# Side-chain changes in a nanobody designed against a halobacterial cupin

The starting design was a nanobody (VHH) modelled against a cupin domain-containing protein from Halobacteria, with its CDR3 loop running alongside a target strand. All structures and binding outcomes here were computed, and none was tested experimentally.

Starting design: QLQLVESGGGLVQAGGSMRLSCAASGFSVIKHMGWHRQAPGKQRELVAKIKGDDIRYDDSVKGRFTISRDNTKNTVYLQMNSLKVEDTAVYYCAALAWEEGLRFIYWGQGTQVTVSS

Target: MRKARIEEIDSWMGPAGIKRPLTEALGTEDVAINYYELDPGESFAFGYHRHEGQEEVFYVLEGEATFETGEPRGGSESTSGGTASEDGEETVSAGEAVRFAPGEWQQGRNRGEGRVRALALGAPQESGETTILRECPDCGERTEQGIDRAGDADALVTRCVDCGAETGRFT

Predicted structure:
């Protein structure tokens, strides 16, 4: 039996203002558990993504998170608005939970003016194959991303796998 | 310690062939590896990548270059045939791997390929 106090766990760099992993602190072997706080405009994830082998559950403790889902699409003069956000968005409020099956595309954000607090659970603990998409300024389209460490500054960046351009930076 | 080590670069005549290798050490099995290149004065660009069974090439090298992988050794290869002067660049190996719950991109130090006319 292991107990951890969430506020004593160091926050990790990423798109969320606070990400405190409970996985190592509790010694879980079959699940990943993360505590999140999102200020307005922040996201749980580095980009629009899917986990091929992991299901993920978000339980919102405070505030309201908006989750986009659905197959990614190229944005030409499309007949239907081009994104799944109009058809595949869900707002998840305090006391509610949402599950994403393995292979489902998703990204949760704080589009409100208040703070969001949430728990995220992933099973199995390892995400396995993960695809992260962000708009690449040099390629001019959404491309697959990898995470990179930015020099001595202790920042994480997202980079286009196709051309290496930085697409996001997180401290 | 996670490392990517390229080998096989050097000088070759136009029309010739060369094979690059990239060995990944300190990693578990890597499903996403590839090659990029950077010519003088240009941005780094994708040459070829493998993700599981999915292979993608830049249009400029299709039919001339072949990427392949040996999963038992975490090694990716780039067979370069019908080389052109325009293929002159530093070639970088890249891999995506898990670290601390994140999928990181790792780069090798690069190997110079020079194609002379």
């Amino acid at each position: 039996m292991r107990k951890a106090r969430i506020e004593e766990i160091d926050s990790w760099m990423g798109p969320a203002g606070i990400k405190r992993p409970l996985t190592e602190a509790l010694g879980t072997e079959d699940v990943a558990i993360n505590y999140y706080e999102l200020d307005p405009g922040e996201s749980f994830a580095f980009g629009y993504h899917r986990h091929e082998g992991q299901e993920e559950v978000f339980y919102v403790l405070e505030g309201e998170a908006t989750f986009e889902t659905g197959e990614p699409r190229g944005g030409s003069e499309s007949t239907s608005g081009g994104t799944a956000s109009e058809d595949g968005e869900e707002t998840v409020s305090a006391g509610e939970a949402v599950r994403f099956a393995p292979g489902e595309w998703q990204q949760g954000r704080n589009r409100g003016e208040g703070r969001v607090r949430a728990l995220a659970l992933g099973a199995p603990q390892e995400s396995g194959e993960t695809t992260i998409l962000r708009e690449c300024p040099d390629c001019g389209e959404r491309t697959e991303q990898g995470i990179d460490r930015a020099g001595d500054a202790d920042a994480l960046v997202t980079r286009c796998v196709d051309c290496g351009a930085e697409t996001g930076r997180f401290t | 310690q996670l490392q990517l080590v390229e080998s096989g670069g050097g000088l070759v005549q136009a029309g010739g062939s060369m094979r690059l290798s990239c060995a990944a050490s300190g990693f578990s099995v890597i499903k996403h590896m590839g090659w990029h290149r950077q010519a003088p004065g240009k941005q780094r660009e994708l040459v070829a990548k493998i993700k599981g069974d999915d292979i993608r090439y830049d249009d400029s090298v299709k039919g001339r270059f072949t990427i392949s992988r040996d999963n038992t050794k975490n090694t990716v290869y780039l067979q370069m045939n019908s080389l052109k002067v325009e293929d002159t660049a530093v070639y970088y190996c890249a891999a995506l791997a898990w670290e601390e719950g994140l999928r990181f991109i790792y780069w090798g130090q690069g190997t110079q390929v020079t194609v002379s006319s």

Numbering is sequential along each chain and follows no antibody scheme. Binder residues R103 and I105 formed backbone hydrogen bonds with target I147, while binder L96 rested against target V161. Salt bridges joined binder K49 and R56 to target D162, binder K51 to target E144, and binder E99 to target R149. Each design was made from, and compared with, the best so far, called the baseline.

## 1. L to V at position 96

With L changed to V at position 96 in CDR3, predicted binding dropped. The leucine had touched target V161, and the valine design could not be placed reliably on the target. Valine is shorter and branches nearer the backbone, so it may have failed to reach this hydrophobic partner. Leucine was retained.

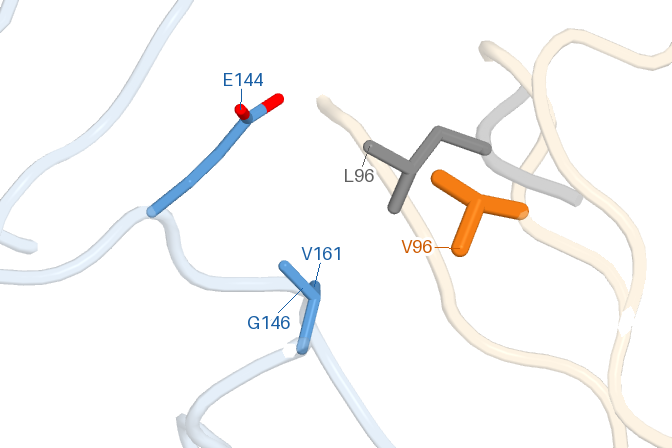
L to V at position 96 near target E144, G146 and V161, with the old side chain gray, the new one orange and target residues blue. In every panel, a dashed line is a polar contact in that particular model; the text counts only contacts that most of the models share.

## 2. R to F at position 103 and F to L at position 104

Changing R to F at position 103 and F to L at position 104 was a predicted loss for binding. In CDR3, the arginine had formed salt bridges with target E129 and E144, and the phenylalanine had lain against target I147, D148, R149 and L156. No dependable arrangement of the complex emerged, and this design alone could not show which change was responsible. The baseline stood.

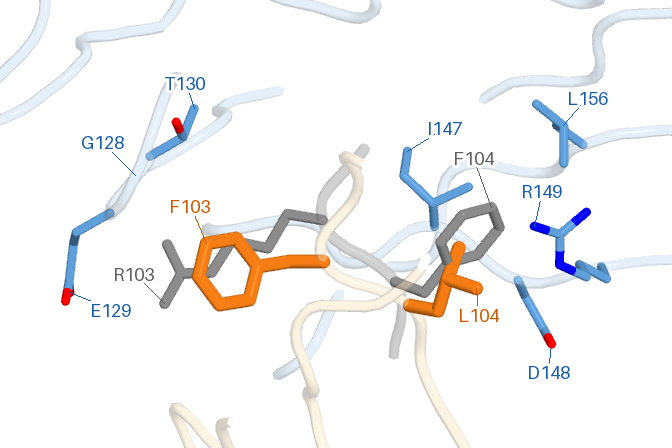
R to F at position 103 and F to L at position 104, near target E129, T130, I147 and R149.

## 3. R to F at position 103

Carrying only R to F at position 103, the nanobody was predicted to bind more strongly and became the baseline. Phenylalanine gave up the arginine's salt bridges and its hydrogen bond to target T130, but lay against target E129 and preserved the backbone pairing with I147.

Binder K31 gained hydrogen bonds to target T130 and T131 and a salt bridge to E144, which binder K51 lost. Contacts of binder W98 with target T130 and binder F104 with target L156 also lapsed. K31 may thus have taken over the arginine's polar role. The result also implicated the leucine at position 104 in the previous loss.

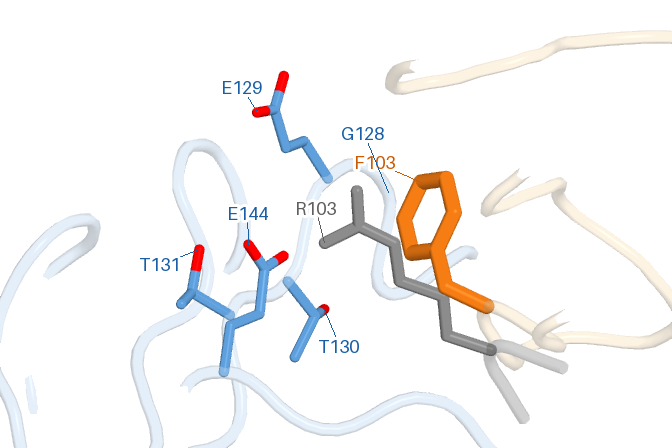
R to F at position 103, near target E129, T130, T131 and E144.

## 4. H to D at position 32

Predicted binding fell when H was changed to D at position 32 in CDR1. Histidine had hydrogen-bonded to target E144 and touched V161, whereas aspartate made no consistent contact. A short, negatively charged side chain was probably a poor neighbour for that glutamate. The change was discarded.

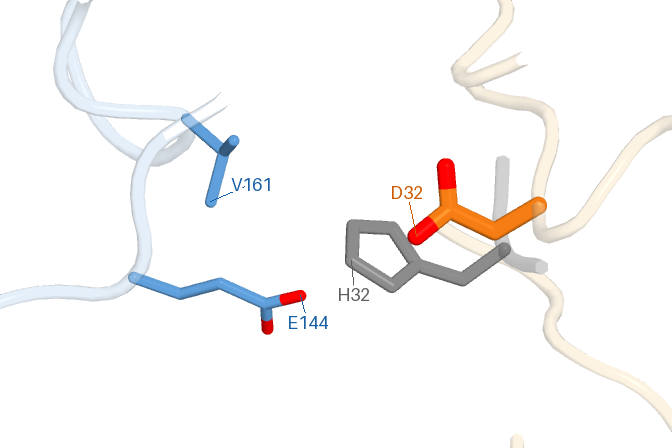
H to D at position 32, near target E144 and V161.

## 5. Y to H at position 106

The change of Y to H at position 106 was computed to be neutral for binding. This CDR3 tyrosine had only grazed target R149, so little seemed to be lost when histidine found no lasting partner. Binder F104 regained contact with target L156, without evident net benefit. The baseline kept its tyrosine.

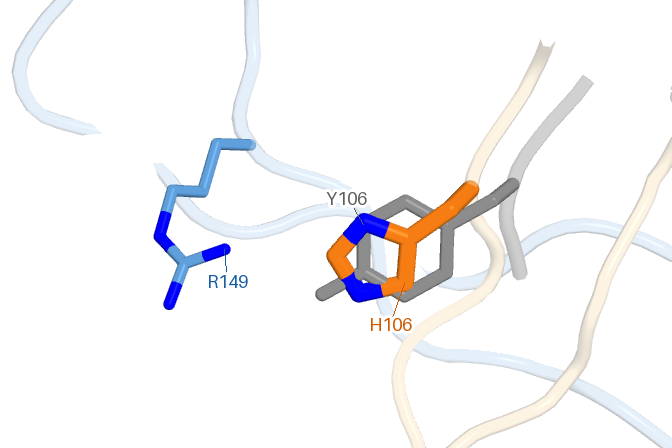
Y to H at position 106, near target R149.

## 6. L to M at position 96

With L changed to M at position 96, the design was predicted to be a much weaker binder than the baseline and was set aside. Leucine had met target V161, but with methionine the binder's placement became uncertain. Since both a shorter and a longer, more flexible hydrophobic residue fared worse, leucine's particular shape probably mattered.

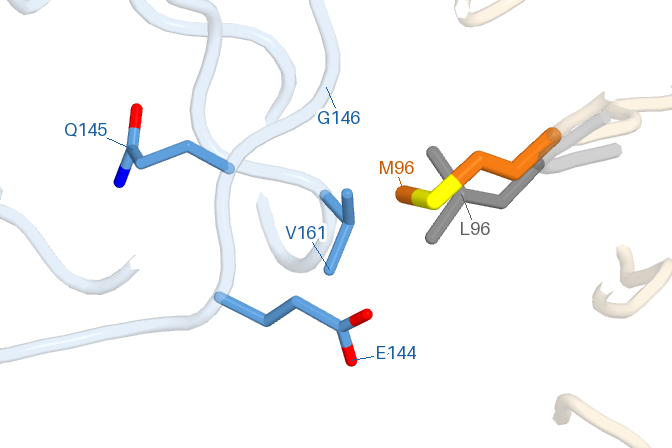
L to M at position 96, near target E144, Q145, G146 and V161.

## 7. F to I at position 104

Modelled binding declined on changing F to I at position 104. The aromatic ring had spanned target I147 and R149, while isoleucine reached only I147. Together with design 2, this suggested that a branched aliphatic side chain covered the surface less well than a broad ring. Phenylalanine stayed.

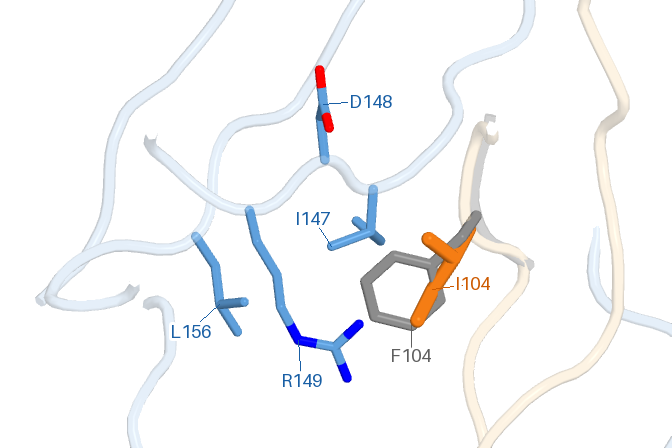
F to I at position 104, near target I147, D148, R149 and L156.

## 8. K to H at position 31

Changing K to H at position 31 was a large predicted loss for binding. This CDR1 lysine had touched target E129, hydrogen-bonded to T131 and the T130 backbone, and formed a salt bridge with E144. The histidine design could not be positioned with confidence and was dropped. Shorter and mostly uncharged, histidine presumably could not serve this acidic patch.

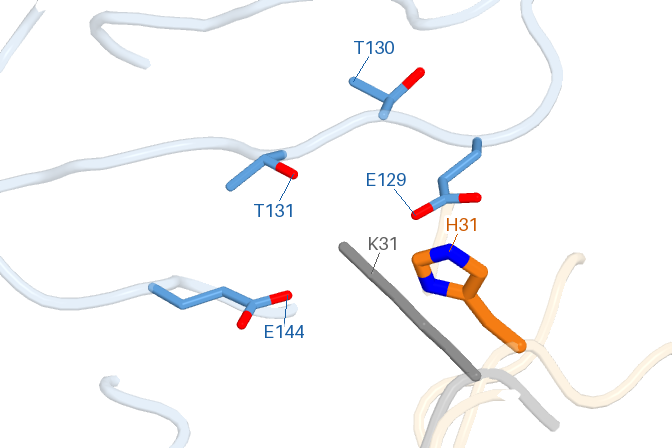
K to H at position 31, near target E129, T130, T131 and E144.

## 9. R to S at position 56 and W to Y at position 98

Carrying R to S at position 56 and W to Y at position 98, the design was predicted to bind more strongly than the baseline and replaced it. In CDR2, serine forfeited the arginine's salt bridge to target D162 and found no regular partner. In CDR3, tryptophan had rested on target S127 and G128; tyrosine kept the G128 contact and hydrogen-bonded to E126 and S127. Its hydroxyl may have suited this polar loop, but neither change was tested alone, so neither could be credited.

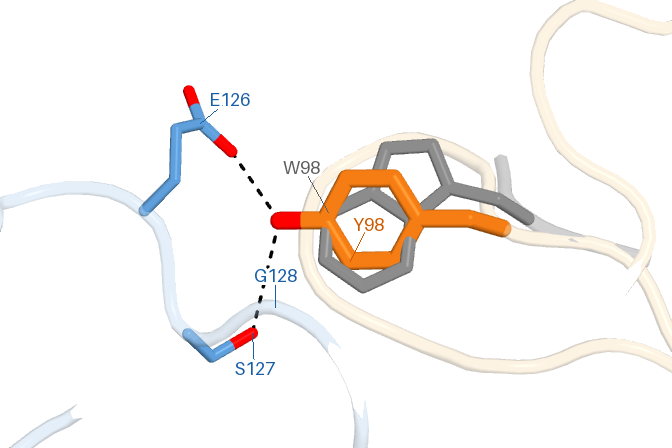
W to Y at position 98, near target E126, S127 and G128.

## 10. K to Y at position 31

Given K to Y at position 31, predicted binding weakened. Tyrosine still touched target E129 but lacked the lysine's salt bridges to E129 and E144 and its hydrogen bonds to T130 and T131. Binder L96 also lost contact with target V161, as did binder I105 with target R159. As with histidine, a ring seemed a poor substitute for a flexible, positively charged side chain, and lysine remained.

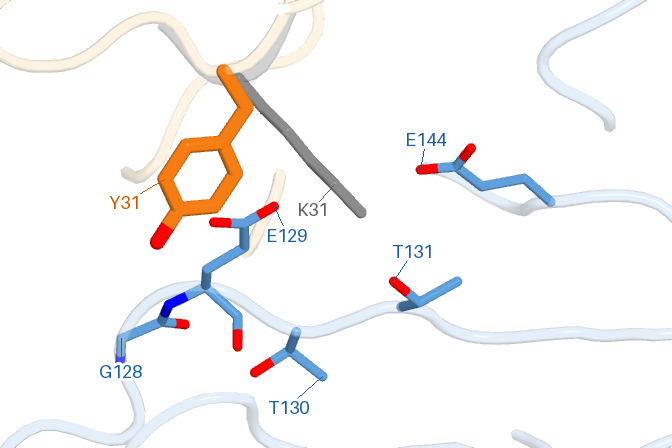
K to Y at position 31, near target E129, T130, T131 and E144.

## 11. I to A at position 105

The change of I to A at position 105 in CDR3 was a large loss for computed binding and was not kept. Alanine preserved the backbone pairing with target I147 but lost the isoleucine's contacts with G146, R159 and V161. The hydrogen bond from binder framework residue H36 to the target V161 backbone also disappeared. Strand pairing apparently needed support from side-chain packing.

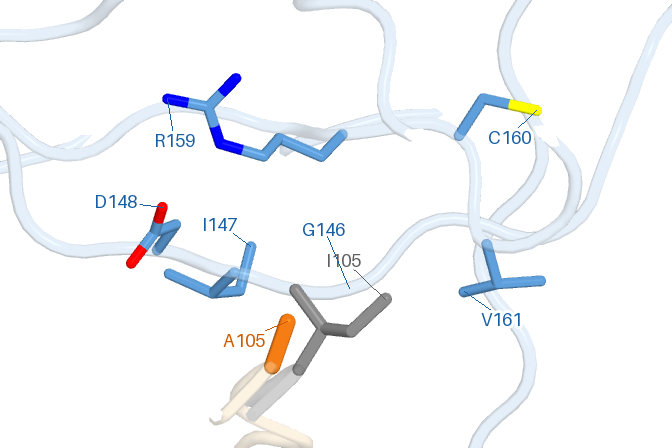
I to A at position 105, near target G146, I147, R159 and V161.

## 12. I to W at position 105

Bearing I to W at position 105, the design was predicted to be a much stronger binder and became the baseline. Tryptophan kept the isoleucine's contacts, extended to target D148 and G164, and hydrogen-bonded to the R159 backbone. Its indole offers both a broad face and a hydrogen-bond donor, which probably suited this surface.

The binder also shifted on the target. Its H32 and K49 gained hydrogen bonds to the backbones of target V161 and D162, respectively, and its Y98 met target E129. Binder K31 lost its packing against target E129 and its hydrogen bonds to T130 and T131, but kept the salt bridge to E144.

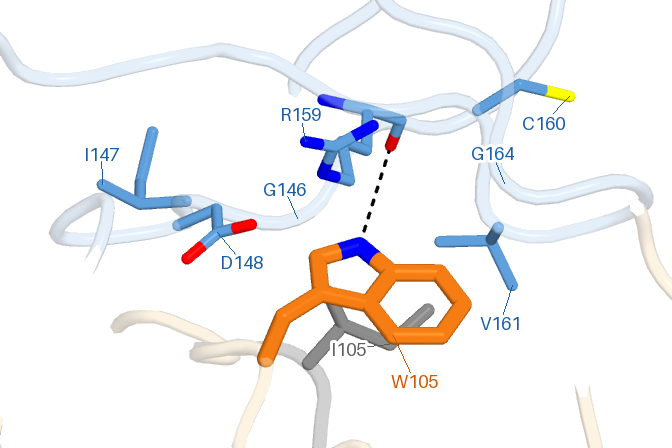
I to W at position 105, near target G146, D148, R159, V161 and G164.

## 13. L to A at position 102

Predicted binding fell sharply with L changed to A at position 102. In the baseline, this CDR3 leucine lay against target T130 and I132, whereas alanine only brushed I147. A methyl group was probably too small to cover that part of the target strand. Leucine was kept.

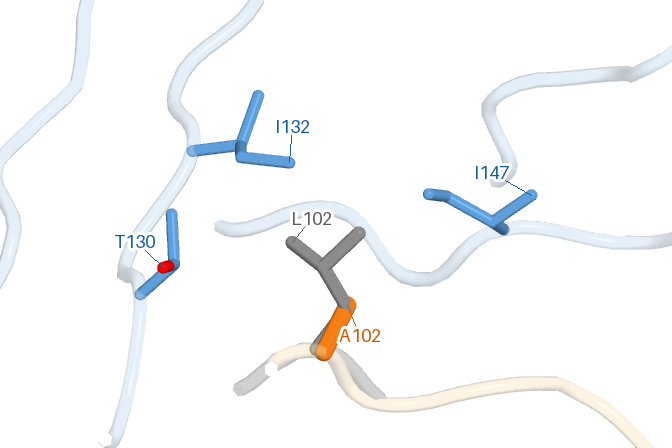
L to A at position 102, near target T130, I132 and I147.

## 14. L to Y at position 96 and W to S at position 105

Changing L to Y at position 96 and W to S at position 105 was a severe predicted loss for binding. Both original residues had contacted target V161, and their replacement left no trustworthy model of the complex. Tyrosine may have crowded the site while serine left the tryptophan's footprint bare, but their effects could not be separated. Neither change was carried forward.

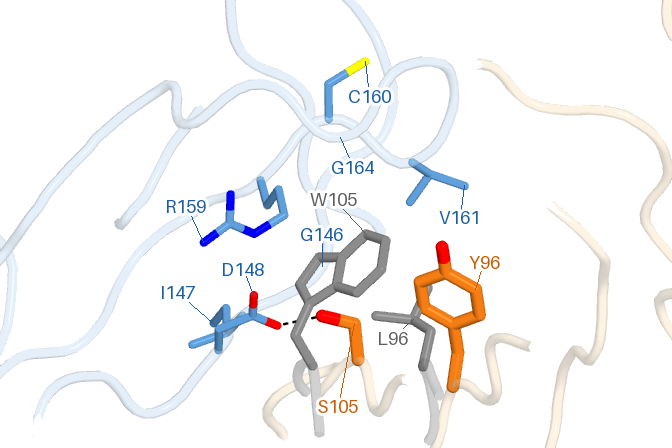
L to Y at position 96 and W to S at position 105, near target G146, R159, V161 and G164.

## 15. W to E at position 105

Carrying W to E at position 105, the nanobody was predicted to bind far more weakly, and the baseline stood. Tryptophan had covered target G146, D148, R159, V161 and G164, while the glutamate design had no reliable placement. Despite the nearby target R159, glutamate probably offered too little nonpolar surface and may have been repelled by target D148.

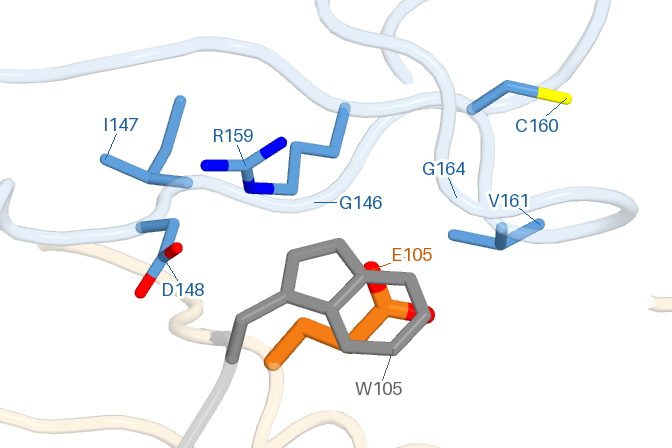
W to E at position 105, near target G146, D148, R159, V161 and G164.

## The final design and the target's preferences

Design 12 was the best overall, with a confidently modelled interface and far stronger predicted binding than the start. It carried R to S at position 56, W to Y at position 98, R to F at position 103 and I to W at position 105.

Final design: QLQLVESGGGLVQAGGSMRLSCAASGFSVIKHMGWHRQAPGKQRELVAKIKGDDISYDDSVKGRFTISRDNTKNTVYLQMNSLKVEDTAVYYCAALAYEEGLFFWYWGQGTQVTVSS

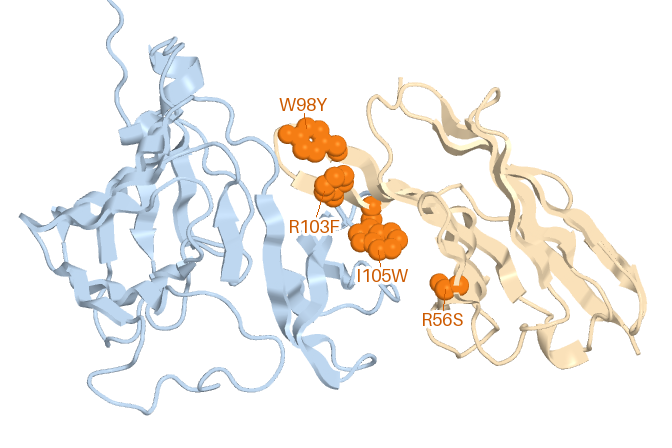
The whole final complex, with the target pale blue, the binder pale orange and side chains that differ from the start as orange spheres.

The predictions favored a CDR3 that paired its backbone with target I147 and covered the surrounding surface with large side chains. On the binder, this meant leucine at 102 against target T130 and I132, phenylalanine at 103 against E129, phenylalanine at 104 across I147 and R149, and especially tryptophan at 105 over G146, R159 and V161. Leucine was the preferred shape at binder position 96. Tyrosine at 98 and serine at 56 were supported only as a pair, and position 106 tolerated histidine when tested.

Around this core, the favored design placed binder K31 against target E144, binder H32 at the target V161 backbone, and retained the untested salt bridges from binder K49 and E99 to target D162 and R149. The predictions argued against rings at binder position 31, acidic residues at 32 or 105, aliphatic replacements at 104, reshaping the leucine at 96, and small side chains at 102 or 105.